The target was an HTH merR-type domain-containing protein from Bacillales.

Target sequence: MKIGQFIKEVETTKDTVRHYEALHLLQPAWENTHRIYGQKEVEDFFVIKEMQSFGLSLTDIQALFHLKRQNGCGNPTLIEGVMTKLEDMREKIEEEEKQIQRKKHQLTETMQAIHLLAGDKNANL

Starting nanobody, numbered sequentially rather than by an antibody scheme: DVQLQASGGGSVQAGGSLRLSCVASQNISFLSIVGWYRQVPGSQRERVALIWREIILYAGSVEGRFTISRDNAKNSIYLQMNNLKPEDSAVYYCRARNLLDYWGQGTQVTVSS

Computed backbone of the complex, before any changes:
Amino acid sequence: MKIGQFIKEVETTKDTVRHYEALHLLQPAWENTHRIYGQKEVEDFFVIKEMQSFGLSLTDIQALFHLKRQNGCGNPTLIEGVMTKLEDMREKIEEEEKQIQRKKHQLTETMQAIHLLAGDKNANL
Amino acid sequence: DVQLQASGGGSVQAGGSLRLSCVASQNISFLSIVGWYRQVPGSQRERVALIWREIILYAGSVEGRFTISRDNAKNSIYLQMNNLKPEDSAVYYCRARNLLDYWGQGTQVTVSS
């Protein structure tokens, strides 16, 4: 597909797509004088967006794509930095999950207390 | 290491329905892209359906007939296939991906006229 269809399909902008191409994160094939975007480009676009949602920079994501494309041959210092960022994000998410579970427990206890009060059949209902 | 187990294939008459299931051996909530692909002998694998977050993409040939879903709590991916046609006959593969790429072993779907 051409860039116009690609932008619509993955719900992005032309500037975003061109920026990813300039960084070699997307590498569409050429057909005559224009770029052709296939399923590989759709999948790679979504991987880029997911990695960004984990707090990785585009430079970090370039290091990861380079590692994958070179069958595990990458810059060890850059990859270690990426892994540290991901571990930090995982720890933050785990702490947020604990807070959510504490709130769920408190809510469940509150609902049980209300149910018991409403189950008093004498006058309240 | 994630292992994907696909099931639910079989033989059905045209206009029939099948539901494919794919169960992961581990939690798949970290995987960015989940989907179903199909292959007929002598052809390349083609995308049937793909999920990324709230975005769902279908191949034009299956849109309106097939429904993809995921259940992260059960580590499962599903494909509900309705109004099946003979051209839907293929081996169906589930896939889960981030930087690492995992494929199921496939399940045969055969649609007779």

Every structure and effect on binding here was a model's prediction, presumably reasonable but never measured.

## Design 1: L99S

The binder's L99, in CDR3, lay against target L64 and F65, and its backbone hydrogen-bonded to target K68. According to the structural model, swapping it for serine sharply decreased binding. The variant could not be placed reliably on the target, probably because a small polar side chain left that hydrophobic patch uncovered. The starting nanobody remained the template, the best design so far and the basis for the next swap.

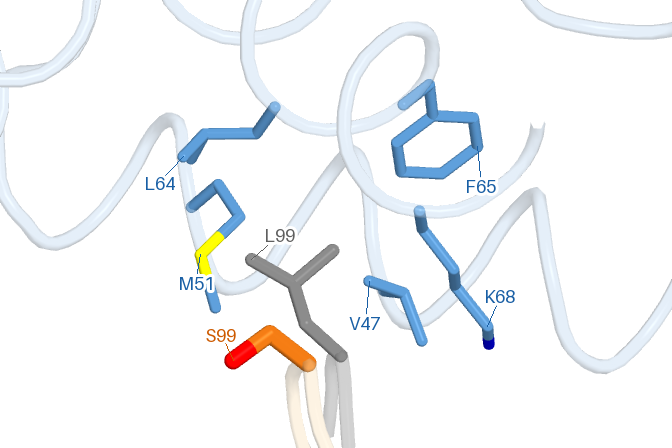
L99S overlaid on the template pose, with the old side chain in gray, the new one in orange and target V47, M51, L64, F65 and K68 in blue. In every panel, a dashed line is a polar contact in that particular model; some don't hold up in repeat predictions, and the text doesn't count them.

## Design 2: L57N

In CDR2, L57 rested against target E9 and F46. L57N in the binder was predicted to weaken binding greatly, and the template was retained. No dependable binding geometry emerged. Asparagine is close to leucine in size, so the likely problem was a polar amide where the ring of target F46 favored a nonpolar neighbor.

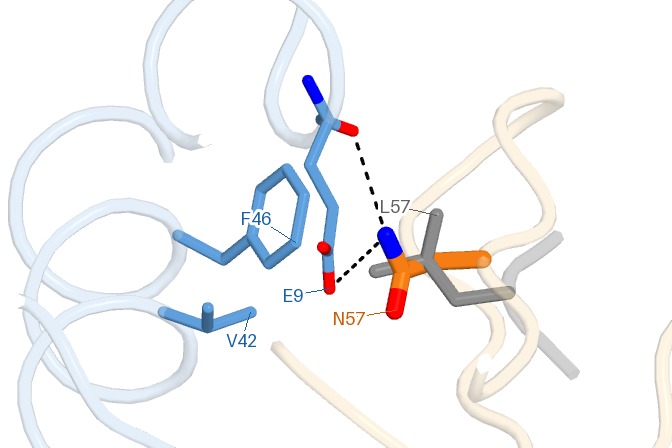
L57N with target E9, V42 and F46.

## Design 3: W52F

The CDR2 residue W52 touched target F46 and K49 and donated a hydrogen bond to the F46 backbone. The W52F variant was modelled as a better binder than the template. Phenylalanine kept only the contact with target F46, which suggested that the hydrogen bond was dispensable and that a single ring fitted more easily than the bulky indole. W52F entered the template.

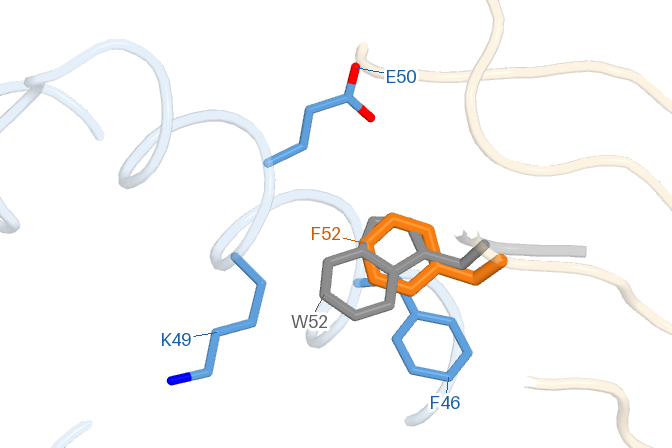
W52F with target F46, K49 and E50.

## Design 4: S32Q

In the new template, S32 of CDR1 hydrogen-bonded to target E50. In our computational screen, S32Q was predicted to weaken binding. Glutamine leaned against target E50 without that bond, while binder R97 gained a contact with target V47. The longer side chain probably overshot a spacing that suited the serine hydroxyl. The swap was dropped.

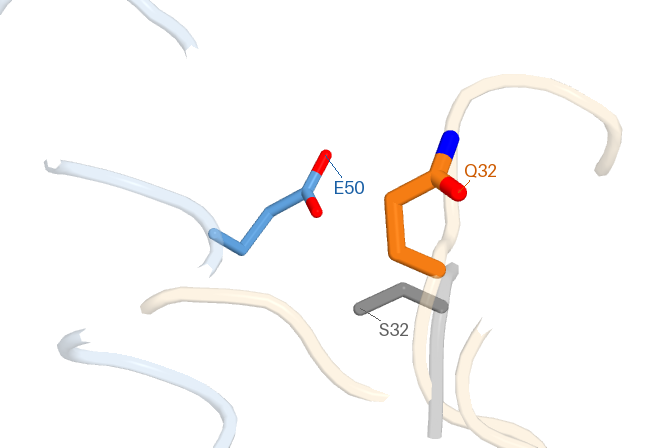
S32Q beside target E50.

## Design 5: I55K

The binder's I55, in CDR2, sat against target E11 and F46. Swapping in lysine left the nanobody a stronger predicted binder. K55 still touched target F46, and added a salt bridge to E11 and a hydrogen bond to the E9 backbone. In CDR3, L99 also gained contact with target L78, and L100 with target L78 and I79. Lysine seemed to suit this mixed surface, offering a hydrocarbon stem to the ring and a positive tip to the acid. I55K was carried forward with W52F.

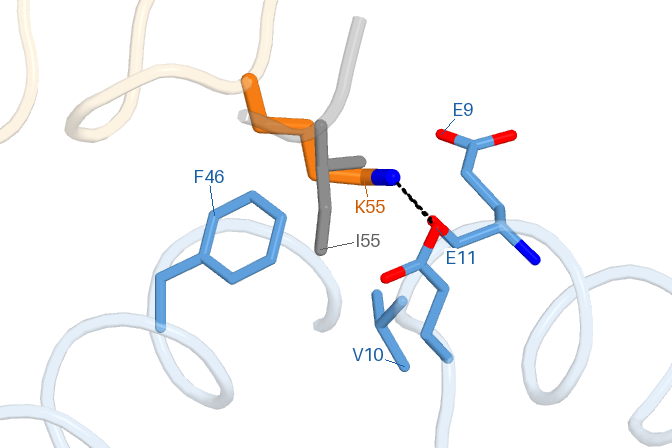
I55K with target E9, V10, E11 and F46.

## Design 6: L99R

Binder L99 now nestled among target V47, M51, L64, F65, K68 and L78, keeping its backbone hydrogen bond to K68. According to the structural model, L99R decreased binding severely, and no trustworthy arrangement of the complex was found. Burying a positive charge in a mostly hydrophobic pocket, next to target K68, was probably too costly. The template kept its leucine.

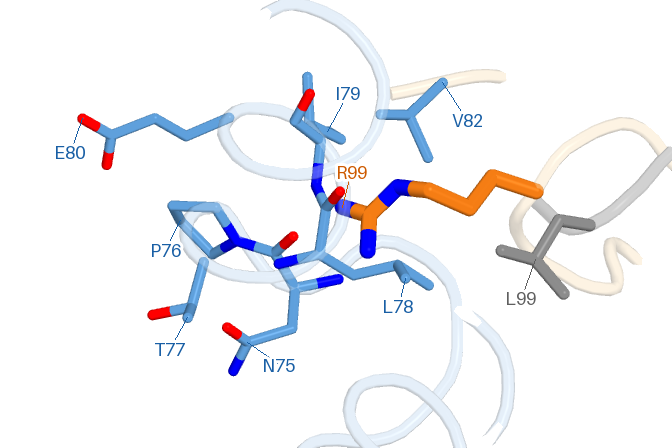
L99R overlaid on the template pose, with target N75 through E80 and V82.

## Design 7: F52Y

The ring of binder F52 contacted target F46 and E50 in this template. F52Y, which added a hydroxyl, left computed binding about as it was. Tyrosine lay against target F46 and hydrogen-bonded to its backbone, as tryptophan had. Recovering that bond brought no clear benefit, consistent with ring fit mattering more here. The template was unchanged.

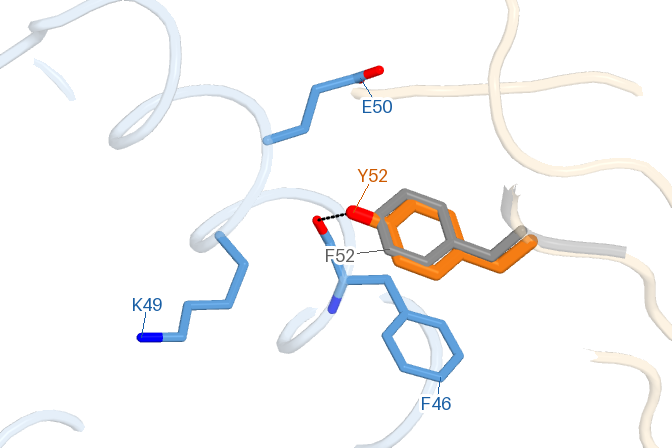
F52Y with target F46, K49 and E50.

## Design 8: R53K

The binder's R53, in CDR2, lay along target E50, formed a salt bridge with it and hydrogen-bonded to target S53. The R53K variant was predicted to be about as good a binder as the template. Lysine only grazed those residues, so either the arginine's bonds contributed little or a nearby positive charge was enough. Arginine stayed in the template.

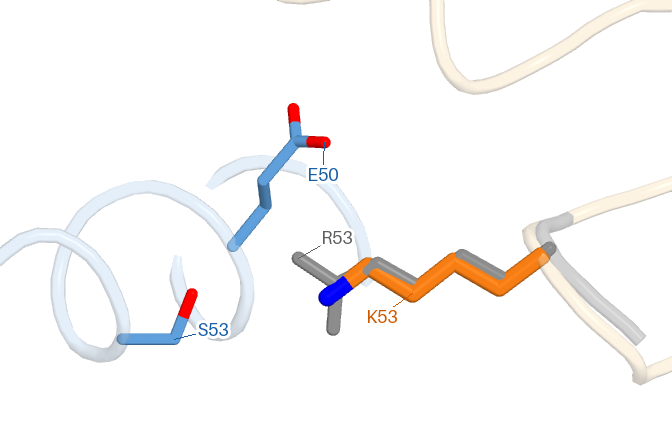
R53K with target E50 and S53.

## Design 9: L100Y

In CDR3, L100 rested on target L78 and I79. In our screen, L100Y was predicted to weaken binding. Tyrosine found no consistent partner on the target. Binder S32 traded its hydrogen bond to target E50 for a simple contact, binder L50 lost target E43, and target V47 touched binder R97 instead of L99. The larger, stiffer ring may have fitted the aliphatic patch poorly and unsettled the wider interface. The swap was not kept.

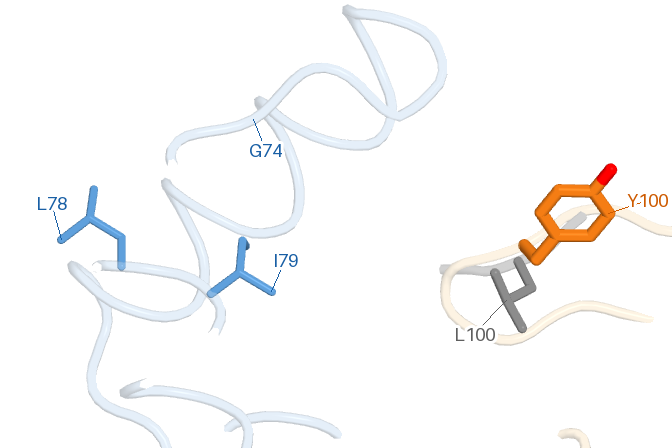
L100Y with target G74, L78 and I79.

## Design 10: N98L

The CDR3 residue N98 made only glancing contact with target V47 and E50. Swapping in leucine left the nanobody a roughly equal binder in the model. L98 settled against target V47, E50 and F54, while binder S32 and I33 gained contacts with target E50 and V47, respectively. However, binder R97 fitted less closely against target E43, and binder L99 lost target V47. The gains and losses may have cancelled, and the template kept N98.

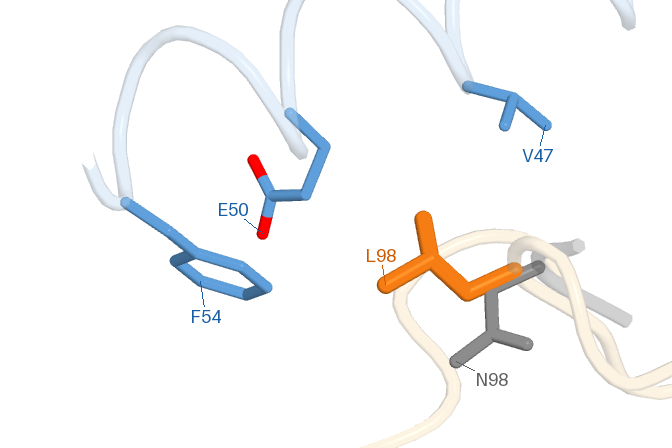
N98L with target V47, E50 and F54.

## Design 11: D101E

Further along CDR3, D101 formed a salt bridge with target K68 and touched target C73. According to the structural model, D101E increased binding. Glutamate preserved those interactions and also lay along K68, so its extra methylene plausibly gave the same charge a more comfortable reach. Binder Y37 and R95 also came to rest against target Q39 and E43, respectively. D101E joined W52F and I55K in the template.

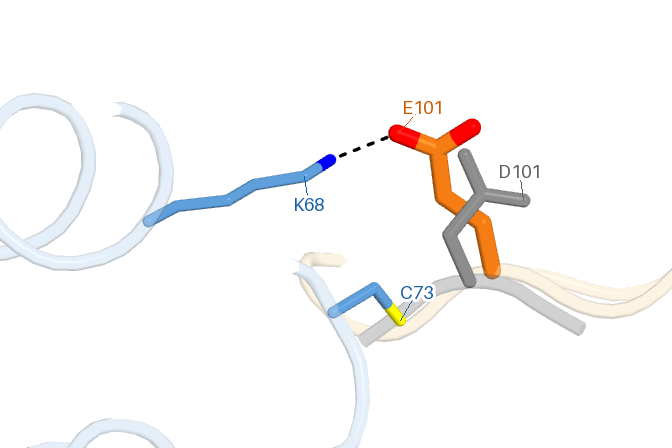
D101E with target K68 and C73.

## Design 12: L50K

The binder's L50, in CDR2, sat against target E43 and F46. L50K was computed to weaken binding greatly. Lysine made a salt bridge to target E43 and a hydrogen bond to Q39, but left F46, and the nanobody shifted position. Binder F52 and R53 picked up target V42 and F46, respectively. Meanwhile, binder S32 lost its hydrogen bond to target E50, and framework residue Y37 lost its hold on target Q39 and E43. The new polar bonds apparently could not repay the lost hydrophobic contact and the disruption around it. The template stood.

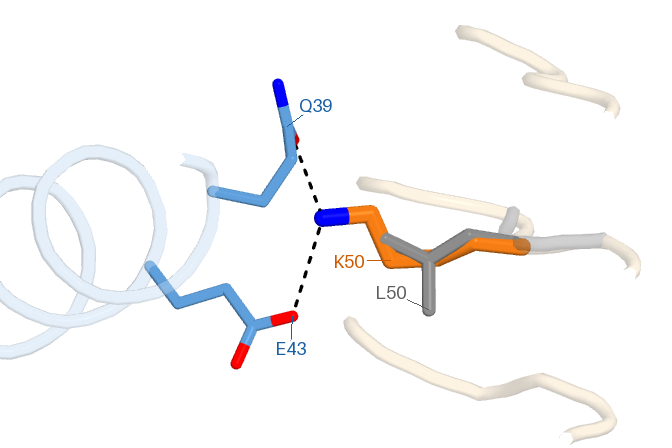
L50K with target Q39 and E43, the earlier binder overlaid on the variant's pose.

## Design 13: F52Y

F52Y was tried again, now alongside D101E, with binder F52 still touching target F46 and E50. The variant was modelled as about as good a binder as the template. Tyrosine kept those contacts and this time hydrogen-bonded to the backbone of target E50, while binder R53 lost its salt bridge to that residue. Either single ring seemed to serve, and F52 was retained.

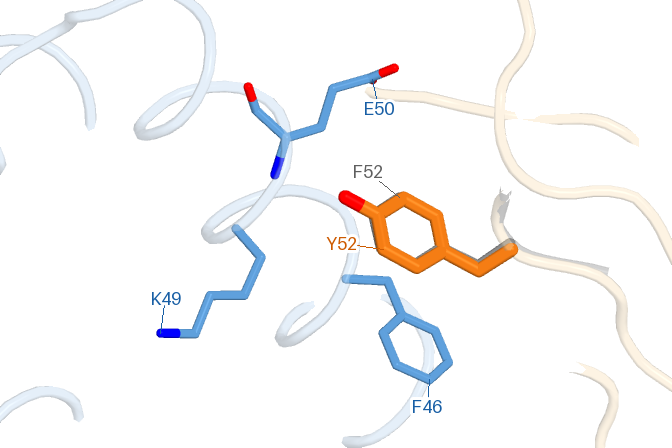
F52Y beside target F46, K49 and E50.

## Design 14: L99D

Binder L99 was tucked against target M51, L64, F65 and K68, with its backbone still bonded to K68. In our computational screen, L99D was predicted to weaken binding drastically. The model gave no reliable placement for the variant. Although target K68 offered a possible charge partner, aspartate fared like serine and arginine, pointing to a need for nonpolar bulk in this pocket. The swap was discarded.

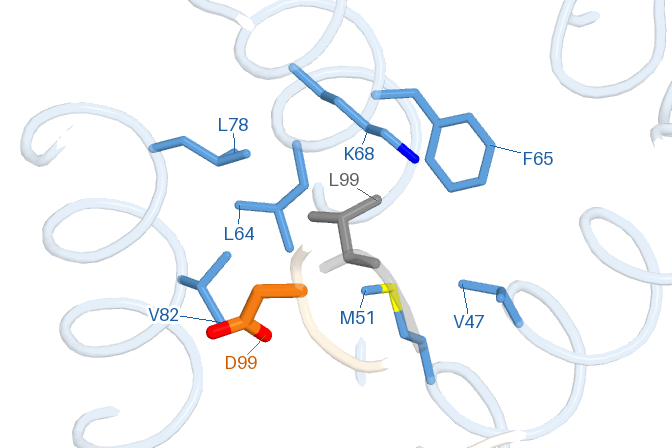
L99D overlaid on the template pose, with target V47, M51, L64, F65, K68, L78 and V82.

## Design 15: R97W

In CDR3, R97 lay against target E43 and formed salt bridges with E43 and D44, though it also sat near the like charge of target K68. Swapping in tryptophan left the nanobody a much weaker predicted binder. W97 touched target E43 but could not form the salt bridges. Binder I33 moved from target E43 to V47, binder S32 gained contact with target E50, and framework Y37 lost target Q39, whose hydrogen bond with binder R47 became a backbone one. Losing the positive charge beside the acidic patch was the likeliest cause. The template kept R97.

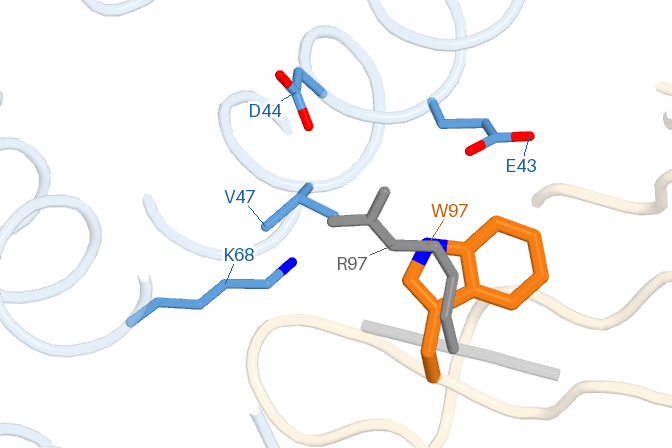
R97W with target E43, D44, V47 and K68.

## Design 16: K55Y

Binder K55 formed a salt bridge with target E11 and leaned on target F46. According to the structural model, K55Y decreased binding by a wide margin. Tyrosine touched target E11 and F46 and hydrogen-bonded to the E9 backbone, but the salt bridge was gone. Binder L99 and E101 also fitted less closely against target K68. A bulky neutral ring appeared to be a poor substitute for a flexible, charged side chain, and K55 stayed.

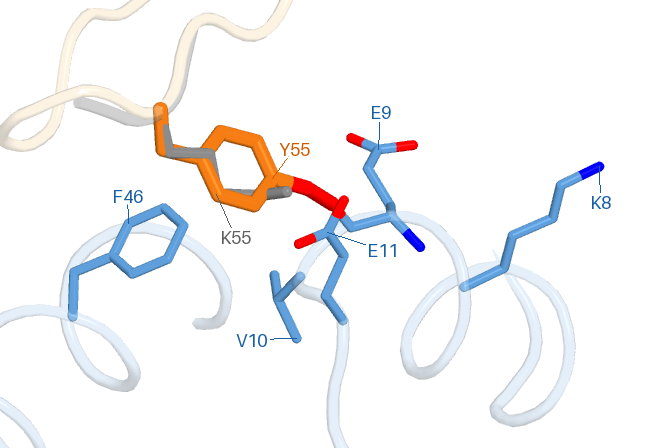
K55Y with target K8, E9, V10, E11 and F46.

## The final design and the target's preferences

The best design was W52F/I55K/D101E. It was predicted to bind far better than the starting nanobody, with moderate confidence in the modelled interface.

Final sequence: DVQLQASGGGSVQAGGSLRLSCVASQNISFLSIVGWYRQVPGSQRERVALIFREKILYAGSVEGRFTISRDNAKNSIYLQMNNLKPEDSAVYYCRARNLLEYWGQGTQVTVSS

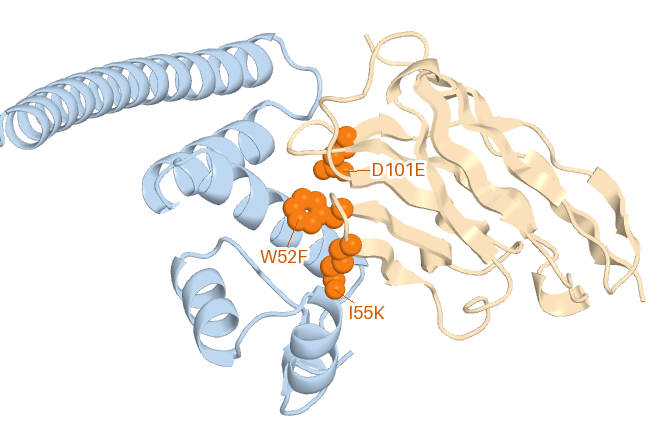
The whole final complex, with the target in pale blue, the binder in pale orange and the side chains changed by W52F/I55K/D101E as orange spheres.

The predictions favored nonpolar side chains over the target's hydrophobic patches. In CDR3, that meant leucine at 99 against target M51, L64 and F65, and leucine at 100 against target L78. In CDR2, it meant L50, L57 and a single aromatic ring at 52, phenylalanine or tyrosine, gathered around target F46.

Around these patches, the predictions favored complementary charges with suitable reach: lysine at 55 for target E11, arginine at 97 for target E43 and D44, and glutamate at 101 for target K68. A short serine at 32 suited target E50. Binder Y37 and R95 also bonded to target E43, and binder R47 to target E9, but these positions were never varied. Position 53 tolerated lysine and position 98 leucine, without gain.

The swaps to avoid, by these predictions, were polar or charged residues at 50, 57 and 99, neutral aromatics in place of the charges at 55 and 97, and larger side chains such as glutamine at 32 or tyrosine at 100. A new hydrogen bond or salt bridge was not enough by itself, and the favored swaps kept their hold on target F46 or K68 while refining size or charge.